Mutating a minibinder against a PqqD family protein

The target is a PqqD family protein from an Armatimonadota bacterium.

Target sequence: MPLVRAWVNRIGGWRRRAPRISRQEALAAIPVRNGQVRWEVNGREEVVLLIPRRQDRLGRLLNRIFAAPEHRQIVLDEIGSEVWQLCDGEHTVDEIIRTLASRHRLSRREVELSLTLYLQQLARRRLIGLMVRR

Starting minibinder sequence: QLTIDFSGINGMADIEVNGQPYLLITAPLDEYEDDYTAEEAEAALRRLRRRVRARRYGLDPRALRRQ

Modelled complex:
Amino acid sequence: MPLVRAWVNRIGGWRRRAPRISRQEALAAIPVRNGQVRWEVNGREEVVLLIPRRQDRLGRLLNRIFAAPEHRQIVLDEIGSEVWQLCDGEHTVDEIIRTLASRHRLSRREVELSLTLYLQQLARRRLIGLMVRR
Amino acid sequence: QLTIDFSGINGMADIEVNGQPYLLITAPLDEYEDDYTAEEAEAALRRLRRRVRARRYGLDPRALRRQ
């Protein structure tokens, strides 16, 4: 089992906060996909995340009545599909920014703000993590 | 391509990839800089989505309009 190193320590009435990383460290970090998430690319070049449904007996009954599928699919839009595929453990955040800015003819600043937010959204759902060099 | 199983990781883990040490962060980061607001980031993301969709739409042969 991997070790987890983030916590709040309380000693004499003060606390340790989680470490912050600098912007330069964040740009050098490497996003990586959570291997527990299955995914595929559909015929429209969209990434589809496959998440098994877990529900009680009532929820399963209602899904049958409404013909809901037995597992959830989340279809990423085109930009999400690009970002997800670039989160392959081999590209830094900076490289992803440059790729998207060039591909879509946008300024670096606009892509940096957008990508940072999008990566946080993926991280909140535990779909990706960041590898920070030691 | 690399994927990592997040089982048992609650926020952070020390890992090695090809002999190189990394800190794997599986939780959202705290703010690392205060040079933008959440509203600015959300607006930027909406514009990126619109640009990407417009580019995809403009490349669709069925979307050819008398321009």
């Amino acid at each position: 089992m991997p070790l987890v190193r983030a916590w709040v320590n309380r000693i004499g009435g003060w606390r340790r906060r989680a470490p912050r990383i600098s912007r330069q460290e964040a740009l050098a970090a490497i996003p990586v996909r959570n291997g527990q998430v299955r995914w595929e690319v559909n015929g429209r070049e969209e990434v589809v995340l496959l998440i098994p449904r877990r529900q009680d007996r009532l929820g399963r009954l209602l899904n049958r009545i409404f013909a809901a599928p037995e597992h959830r699919q989340i279809v990423l839009d085109e930009i999400g599909s690009e970002v997800w595929q670039l989160c392959d453990g081999e590209h830094t955040v900076d490289e992803i920014i440059r790729t998207l800015a060039s591909r879509h003819r946008l300024s670096r600043r606009e892509v940096e703000l957008s990508l940072t937010l999008y990566l946080q959204q993926l991280a909140r759902r535990r779909l990706i993590g960041l590898m920070v060099r030691r | 391509q690399l994927t990592i199983d997040f089982s048992g990781i609650n926020g952070m883990a020390d890992i090695e990839v090809n002999g190189q040490p990394y800190l794997l962060i599986t939780a959202p980061l705290d703010e690392y800089e205060d040079d933008y607001t959440a509203e600015e980031a959300e607006a930027a993301l909406r514009r990126l989505r619109r640009r990407v969709r417009a580019r995809r739409y403009g490349l669709d042969p069925r979307a050819l309009r008398r321009q």

All the structures and effects described here are computed by a structural model, so they are plausible predictions that no measurement has verified.

The first round changes the binder's Q to A at position 1, and predicted affinity stays about the same. In the binder's opening loop, Q1 hydrogen bonds to target R33 and rests against D88. Alanine gives up both but keeps the backbone hydrogen bond to target E90, which suggests that the glutamine side chain adds little. The starting design remains the parent sequence, the one on which new mutations are made.

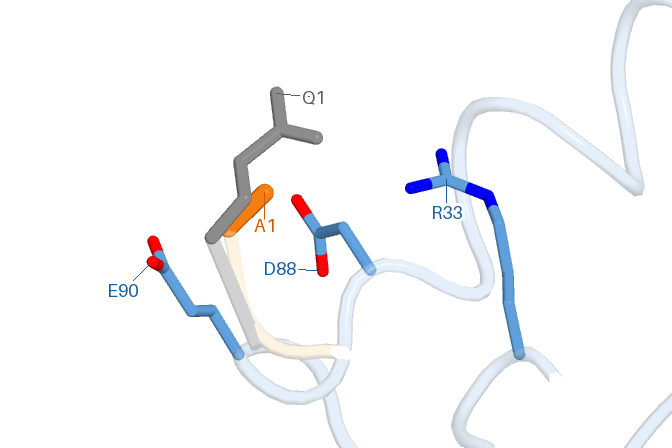
Q to A at position 1, with the old side chain in gray, the new one in orange, and target R33, D88 and E90 in blue. The close-ups each come from a single predicted structure, whose polar contacts are dashed; only those that persist from model to model count as bonds in the text.

Round two, L to E at position 24, is expected to reduce affinity sharply. L24 sits on the binder's second strand, against target G129. Glutamate leaves that contact for a salt bridge with target R10, and binder S7 loses its hydrogen bond to target Q36. A charge is probably a poor substitute for a nonpolar group lying so close to the target's backbone. Leucine stays.

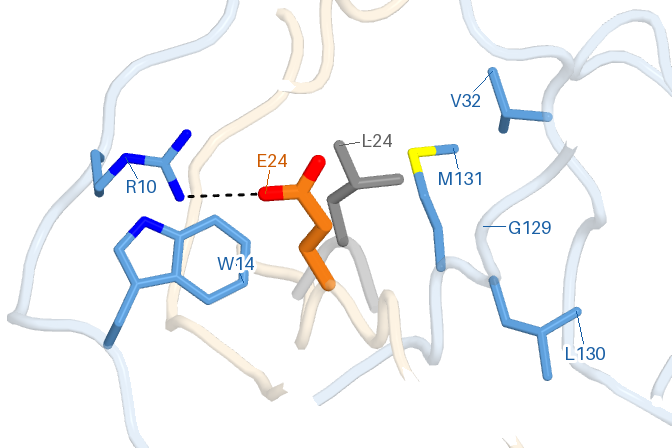
L to E at position 24, with target R10, G129 and M131.

Changing I to S at position 4 brings a large predicted loss. In the opening loop, I4 leans on target V32 while its backbone pairs with those of R33 and G35. The serine variant cannot be placed reliably on the target, so its contacts are unknown. A small polar side chain may be unable to anchor this loop, and the mutation is dropped.

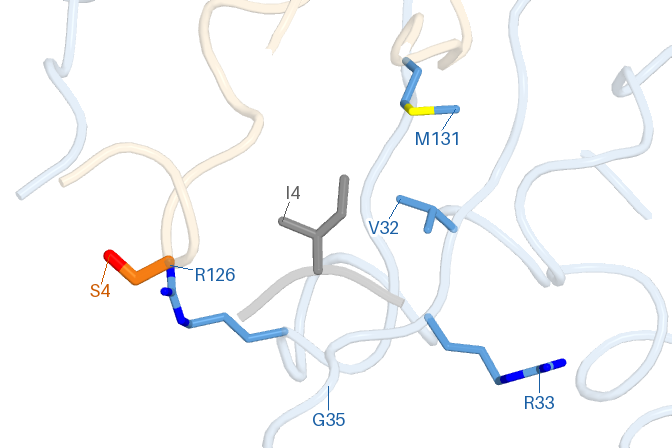
I to S at position 4, laid onto the parent's pose beside target V32, R33 and G35.

With L to F at position 2, the predicted effect is neutral. Binder L2 touches target V32 and M131 and makes a backbone hydrogen bond with D88. Phenylalanine preserves these and also reaches target V4 and G89. There appears to be room for a ring, but the added contact brings no clear benefit, and the parent sequence is unchanged.

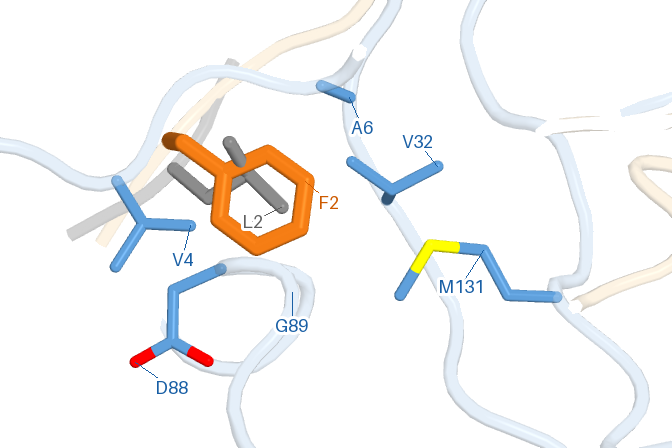
L to F at position 2, among target V4, V32, G89 and M131.

Round five tries L to I at position 23 and leaves predicted affinity much as it was. Either residue pairs its backbone with target V132 and lies against R134. A strand pairing made through the backbone can plausibly tolerate this small change in side-chain shape. The parent sequence keeps leucine.

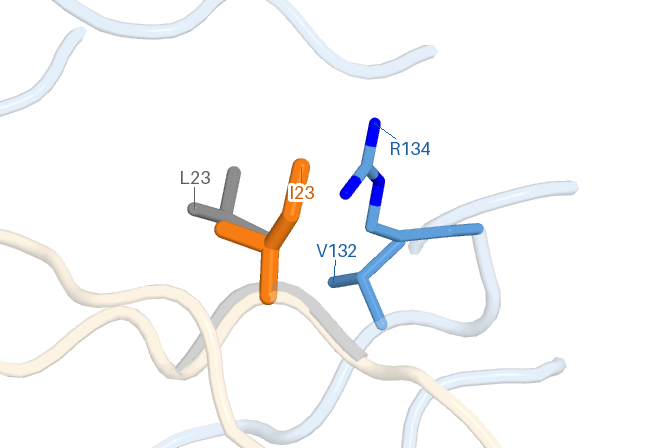
L to I at position 23, next to target V132 and R134.

Mutating D to P at position 5 gives a poorer predicted binder. Both residues touch target Q36 from the opening loop, but with proline, the binder's neighboring I4 loses its backbone hydrogen bond to target R33. Proline's ring restricts the shapes a chain can take and may pull this stretch out of alignment. Aspartate is retained.

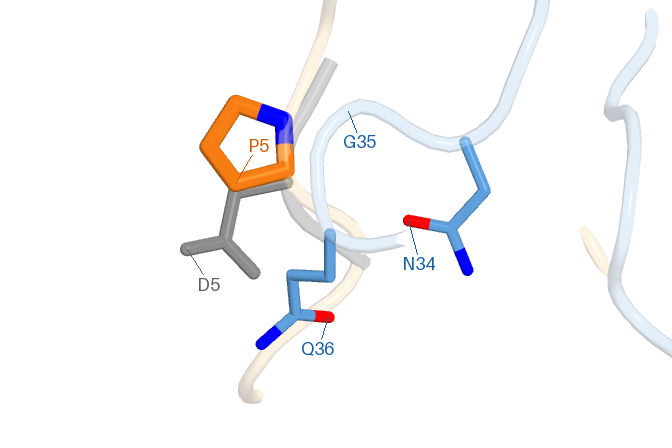
D to P at position 5, with target N34, G35 and Q36.

In round seven, Y to F at position 22 is expected to enhance affinity. On the second strand, Y22 lies across target M131, V132 and R133. Phenylalanine, which lacks only the hydroxyl, holds these contacts and adds target I30, so a wholly nonpolar ring may suit the patch better. The binder also shifts: its A27 meets target R124 and R126, with a backbone hydrogen bond to the latter, while its P28 leaves target A123 and R124. This variant becomes the parent sequence.

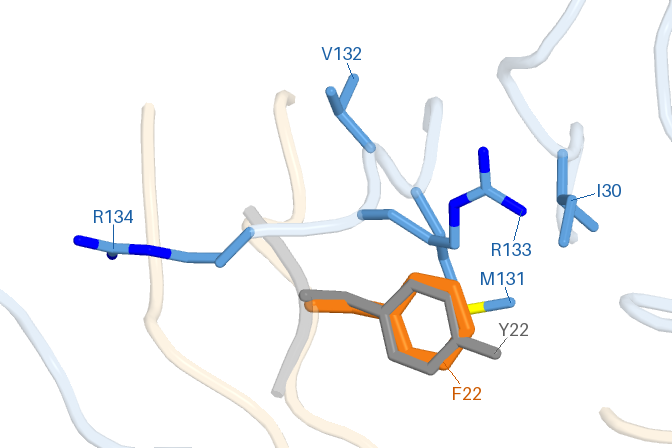
Y to F at position 22, with target I30, M131, V132 and R133.

The predicted effect of I to G at position 25 is strongly negative. This second-strand residue keeps its backbone pairing with target L130, but the side-chain contact with target P19 disappears. The binder moves, and its F22 and A27 lose contacts gained in the previous round. Glycine removes nonpolar bulk and probably loosens the strand, so isoleucine stays.

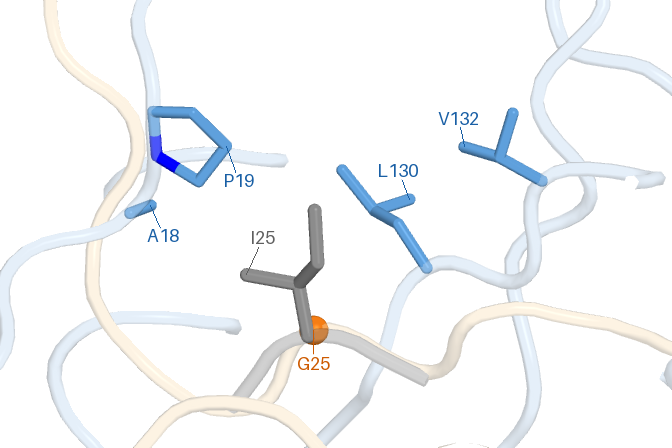
I to G at position 25, near target P19 and L130.

Round nine makes I to L at position 4, and the result is a much poorer predicted binder. Leucine preserves the contact with target V32 and the backbone bonds to R33 and G35, but misses target V4, which isoleucine reaches in this parent sequence. The binder also resettles, taking its A27 away from target R124 and R126. Nonpolar character alone seems insufficient here, and isoleucine's branch close to the backbone may matter. Leucine is not adopted.

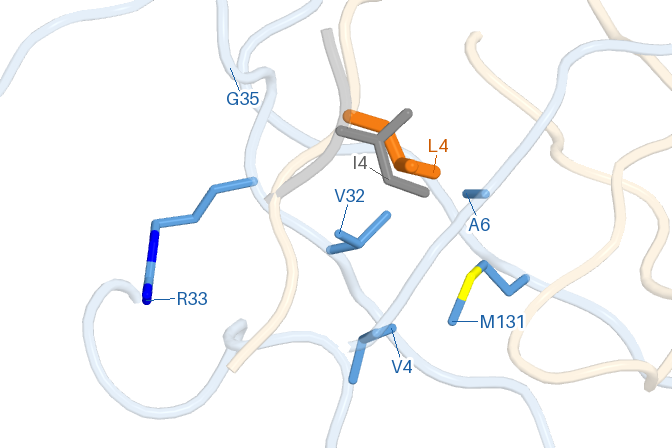
I to L at position 4, with target V4, V32, R33 and G35.

Switching L to T at position 45 is expected to reduce affinity. From the binder's helix, L45 nestles against target I79, S114 and Y118. The shorter threonine offers only a hydrogen bond to S114, and the binder changes position. That bond apparently cannot replace nonpolar contact with an isoleucine and an aromatic ring, and leucine is kept.

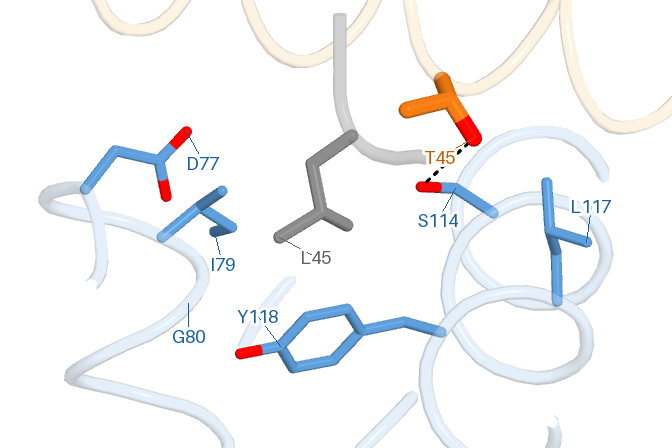
L to T at position 45, facing target I79, S114 and Y118.

Round eleven, D to N at position 30, produces a predicted loss. D30, in the loop between the binder's second strand and helix, has no consistent partner on the target. Asparagine removes the negative charge and touches target R20, but the binder shifts and its T26 loses a hydrogen bond to target R126. The local contacts do not explain the result, though the wider rearrangement might. The mutation is set aside.

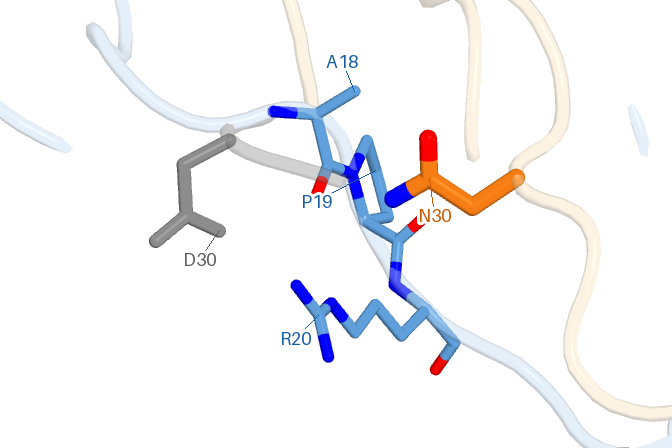
D to N at position 30, with the old binder laid onto the new pose near target A18, P19 and R20.

For P to Q at position 21, the predicted effect is negative. P21, on the second strand, both pairs with the backbone of target R134 and rests against that residue. Glutamine retains only the backbone pairing, and binder A27 again parts from target R124 and R126. Proline's rigid ring may help set the path of this strand, and it stays in the parent sequence.

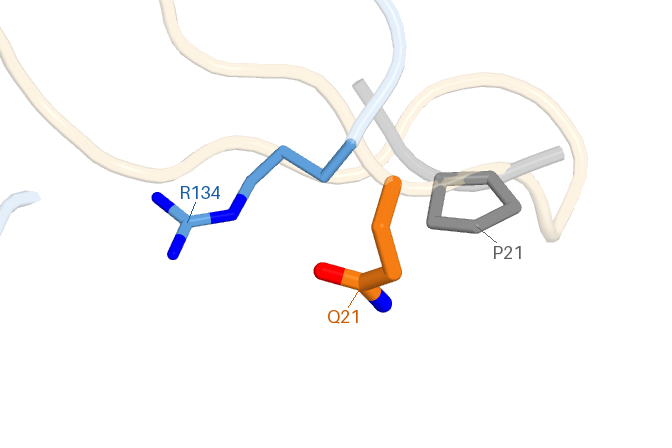
P to Q at position 21, beside target R134.

Next comes I to D at position 15, with a large predicted loss. On the binder's first strand, I15 contacts target R5, A6 and M131. Aspartate trades these for a salt bridge with target R10, and the binder's opening loop loses contacts with target V32 and R33. As at position 24, pairing with R10 does not seem to repay the loss of a nonpolar contact. The variant is discarded.

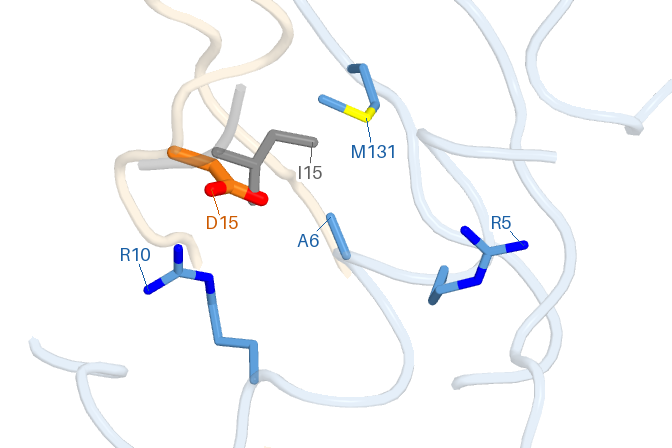
I to D at position 15, with target R5, A6, R10 and M131.

Round fourteen changes R to H at position 55 and yields a poorer predicted binder. From the helix, R55 hydrogen bonds to the backbone of target R105, whereas histidine touches target L106 instead, perhaps because it is too short to make the same bond. Farther away, the binder's middle loop loses contacts with target R54 and R125. Arginine remains.

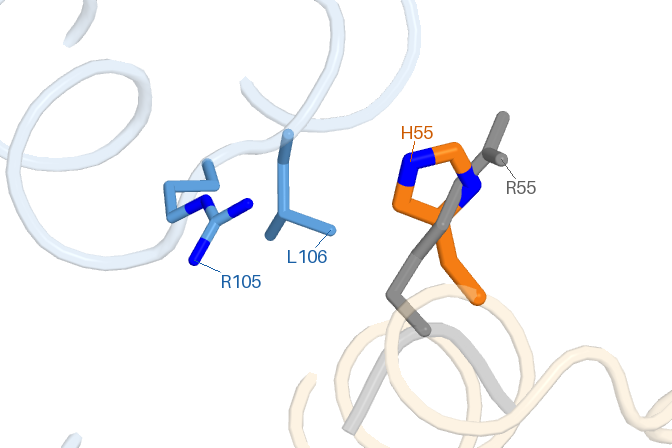
R to H at position 55, with the old binder laid onto the new pose by target R105 and L106.

Mutating I to D at position 4 is expected to reduce affinity greatly. As with serine, no dependable arrangement of the complex emerges, so there are no new contacts to read. Isoleucine lies against target V4 and V32, and a charged group is probably ill suited to those valines. The parent sequence keeps I4.

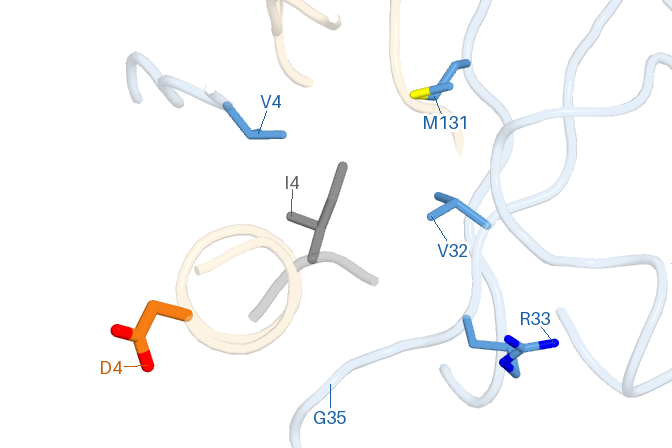
I to D at position 4, laid onto the parent's pose with target V4, V32 and M131.

Round sixteen, A to L at position 41, brings a predicted gain. On the binder's helix, A41 only grazes target L76, Y118 and Q121. Leucine settles against target Q121, L122, R125 and L127, probably filling space that a methyl group leaves open. Binder E42 also gains contact with target L76 and Y118, although some loop contacts elsewhere are lost. L41 joins F22 in the new parent sequence.

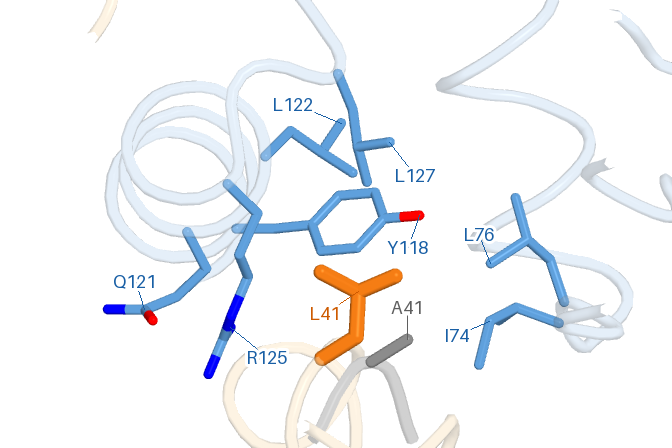
A to L at position 41, among target Y118, Q121, L122, R125 and L127.

With S to M at position 7, the predicted effect is strongly negative. S7 hydrogen bonds to target Q36 from the opening loop, while methionine merely rests against it. Binder F6, I9 and T26 also each lose an interaction with target R126. The small polar serine may hold the loop in a shape that supports those interactions, and it is retained.

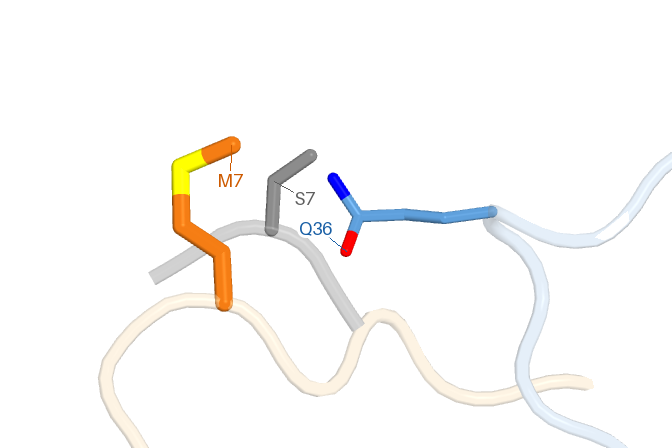
S to M at position 7, next to target Q36.

Round eighteen repeats L to I at position 23, now alongside F22 and L41, and again no real change in affinity is predicted. The backbone pairing with target V132 and the contact with R134 persist. A salt bridge appears between binder D30 and target R16, with no evident benefit. The parent sequence stands.

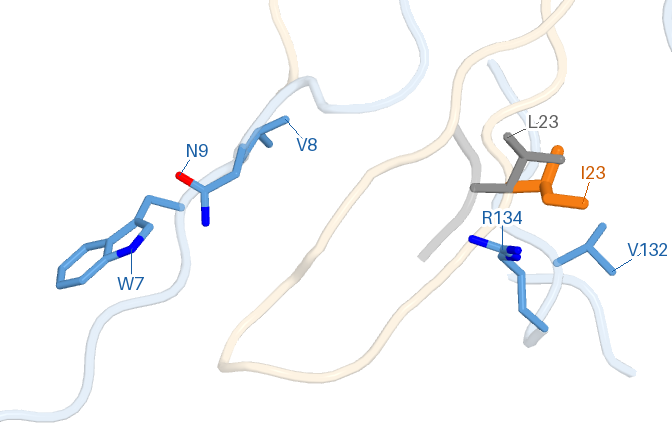
L to I at position 23, with target W7, V8, N9, V132 and R134.

Changing I to V at position 25 gives a comparable predicted binder. Both residues pair with the backbone of target L130. Valine, unlike glycine, shares isoleucine's branched, strand-favoring shape, which may be why it is tolerated. The mutation is not carried forward.

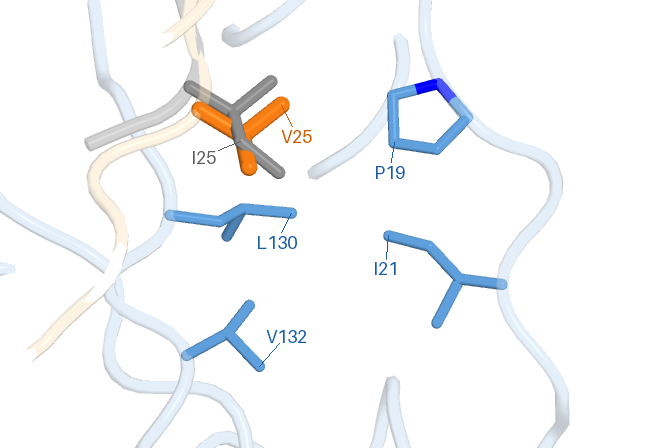
I to V at position 25, with target P19, I21, L130 and V132.

The best design overall carries Y to F at position 22 and A to L at position 41. It is a far better predicted binder than the starting design, and its interface is modelled with confidence.

Final sequence: QLTIDFSGINGMADIEVNGQPFLLITAPLDEYEDDYTAEELEAALRRLRRRVRARRYGLDPRALRRQ

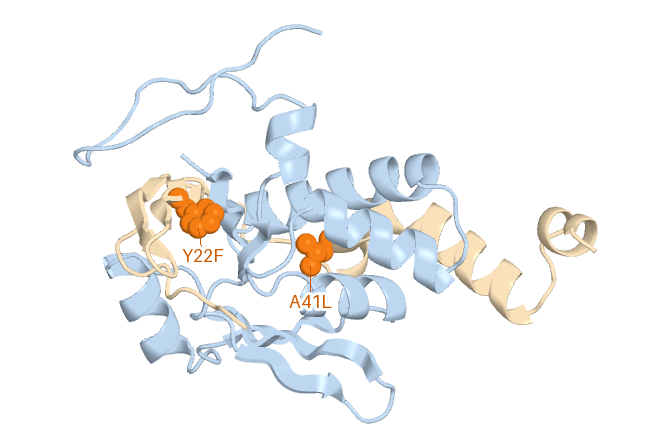
The final complex, with the target in pale blue, the binder in pale orange, and side chains that differ from the start as orange spheres.

Against this target, the predictions favor backbone pairing supported by well-fitted nonpolar side chains. In the binder's opening loop, they favor isoleucine at position 4, against target V32, over leucine, serine or aspartate, and serine at position 7 for its hydrogen bond to target Q36. Along the strands, which meet target G129 to R134, they favor nonpolar residues at positions 15 and 24, proline at 21, phenylalanine at 22, and isoleucine or valine at 25. On the helix, they favor leucine at 41 against target L122 and L127, leucine at 45 against target I79 and Y118, and arginine at 55 reaching the backbone of target R105.

Binder positions 1, 2 and 23 tolerate the substitutions tried. The predictions argue against acidic residues at positions 4, 15 and 24, even where a salt bridge forms, and against threonine at 45. They also disfavor changes that appear to disturb the binder's loops or strand pairing, namely proline at 5, methionine at 7, glycine at 25 and asparagine at 30.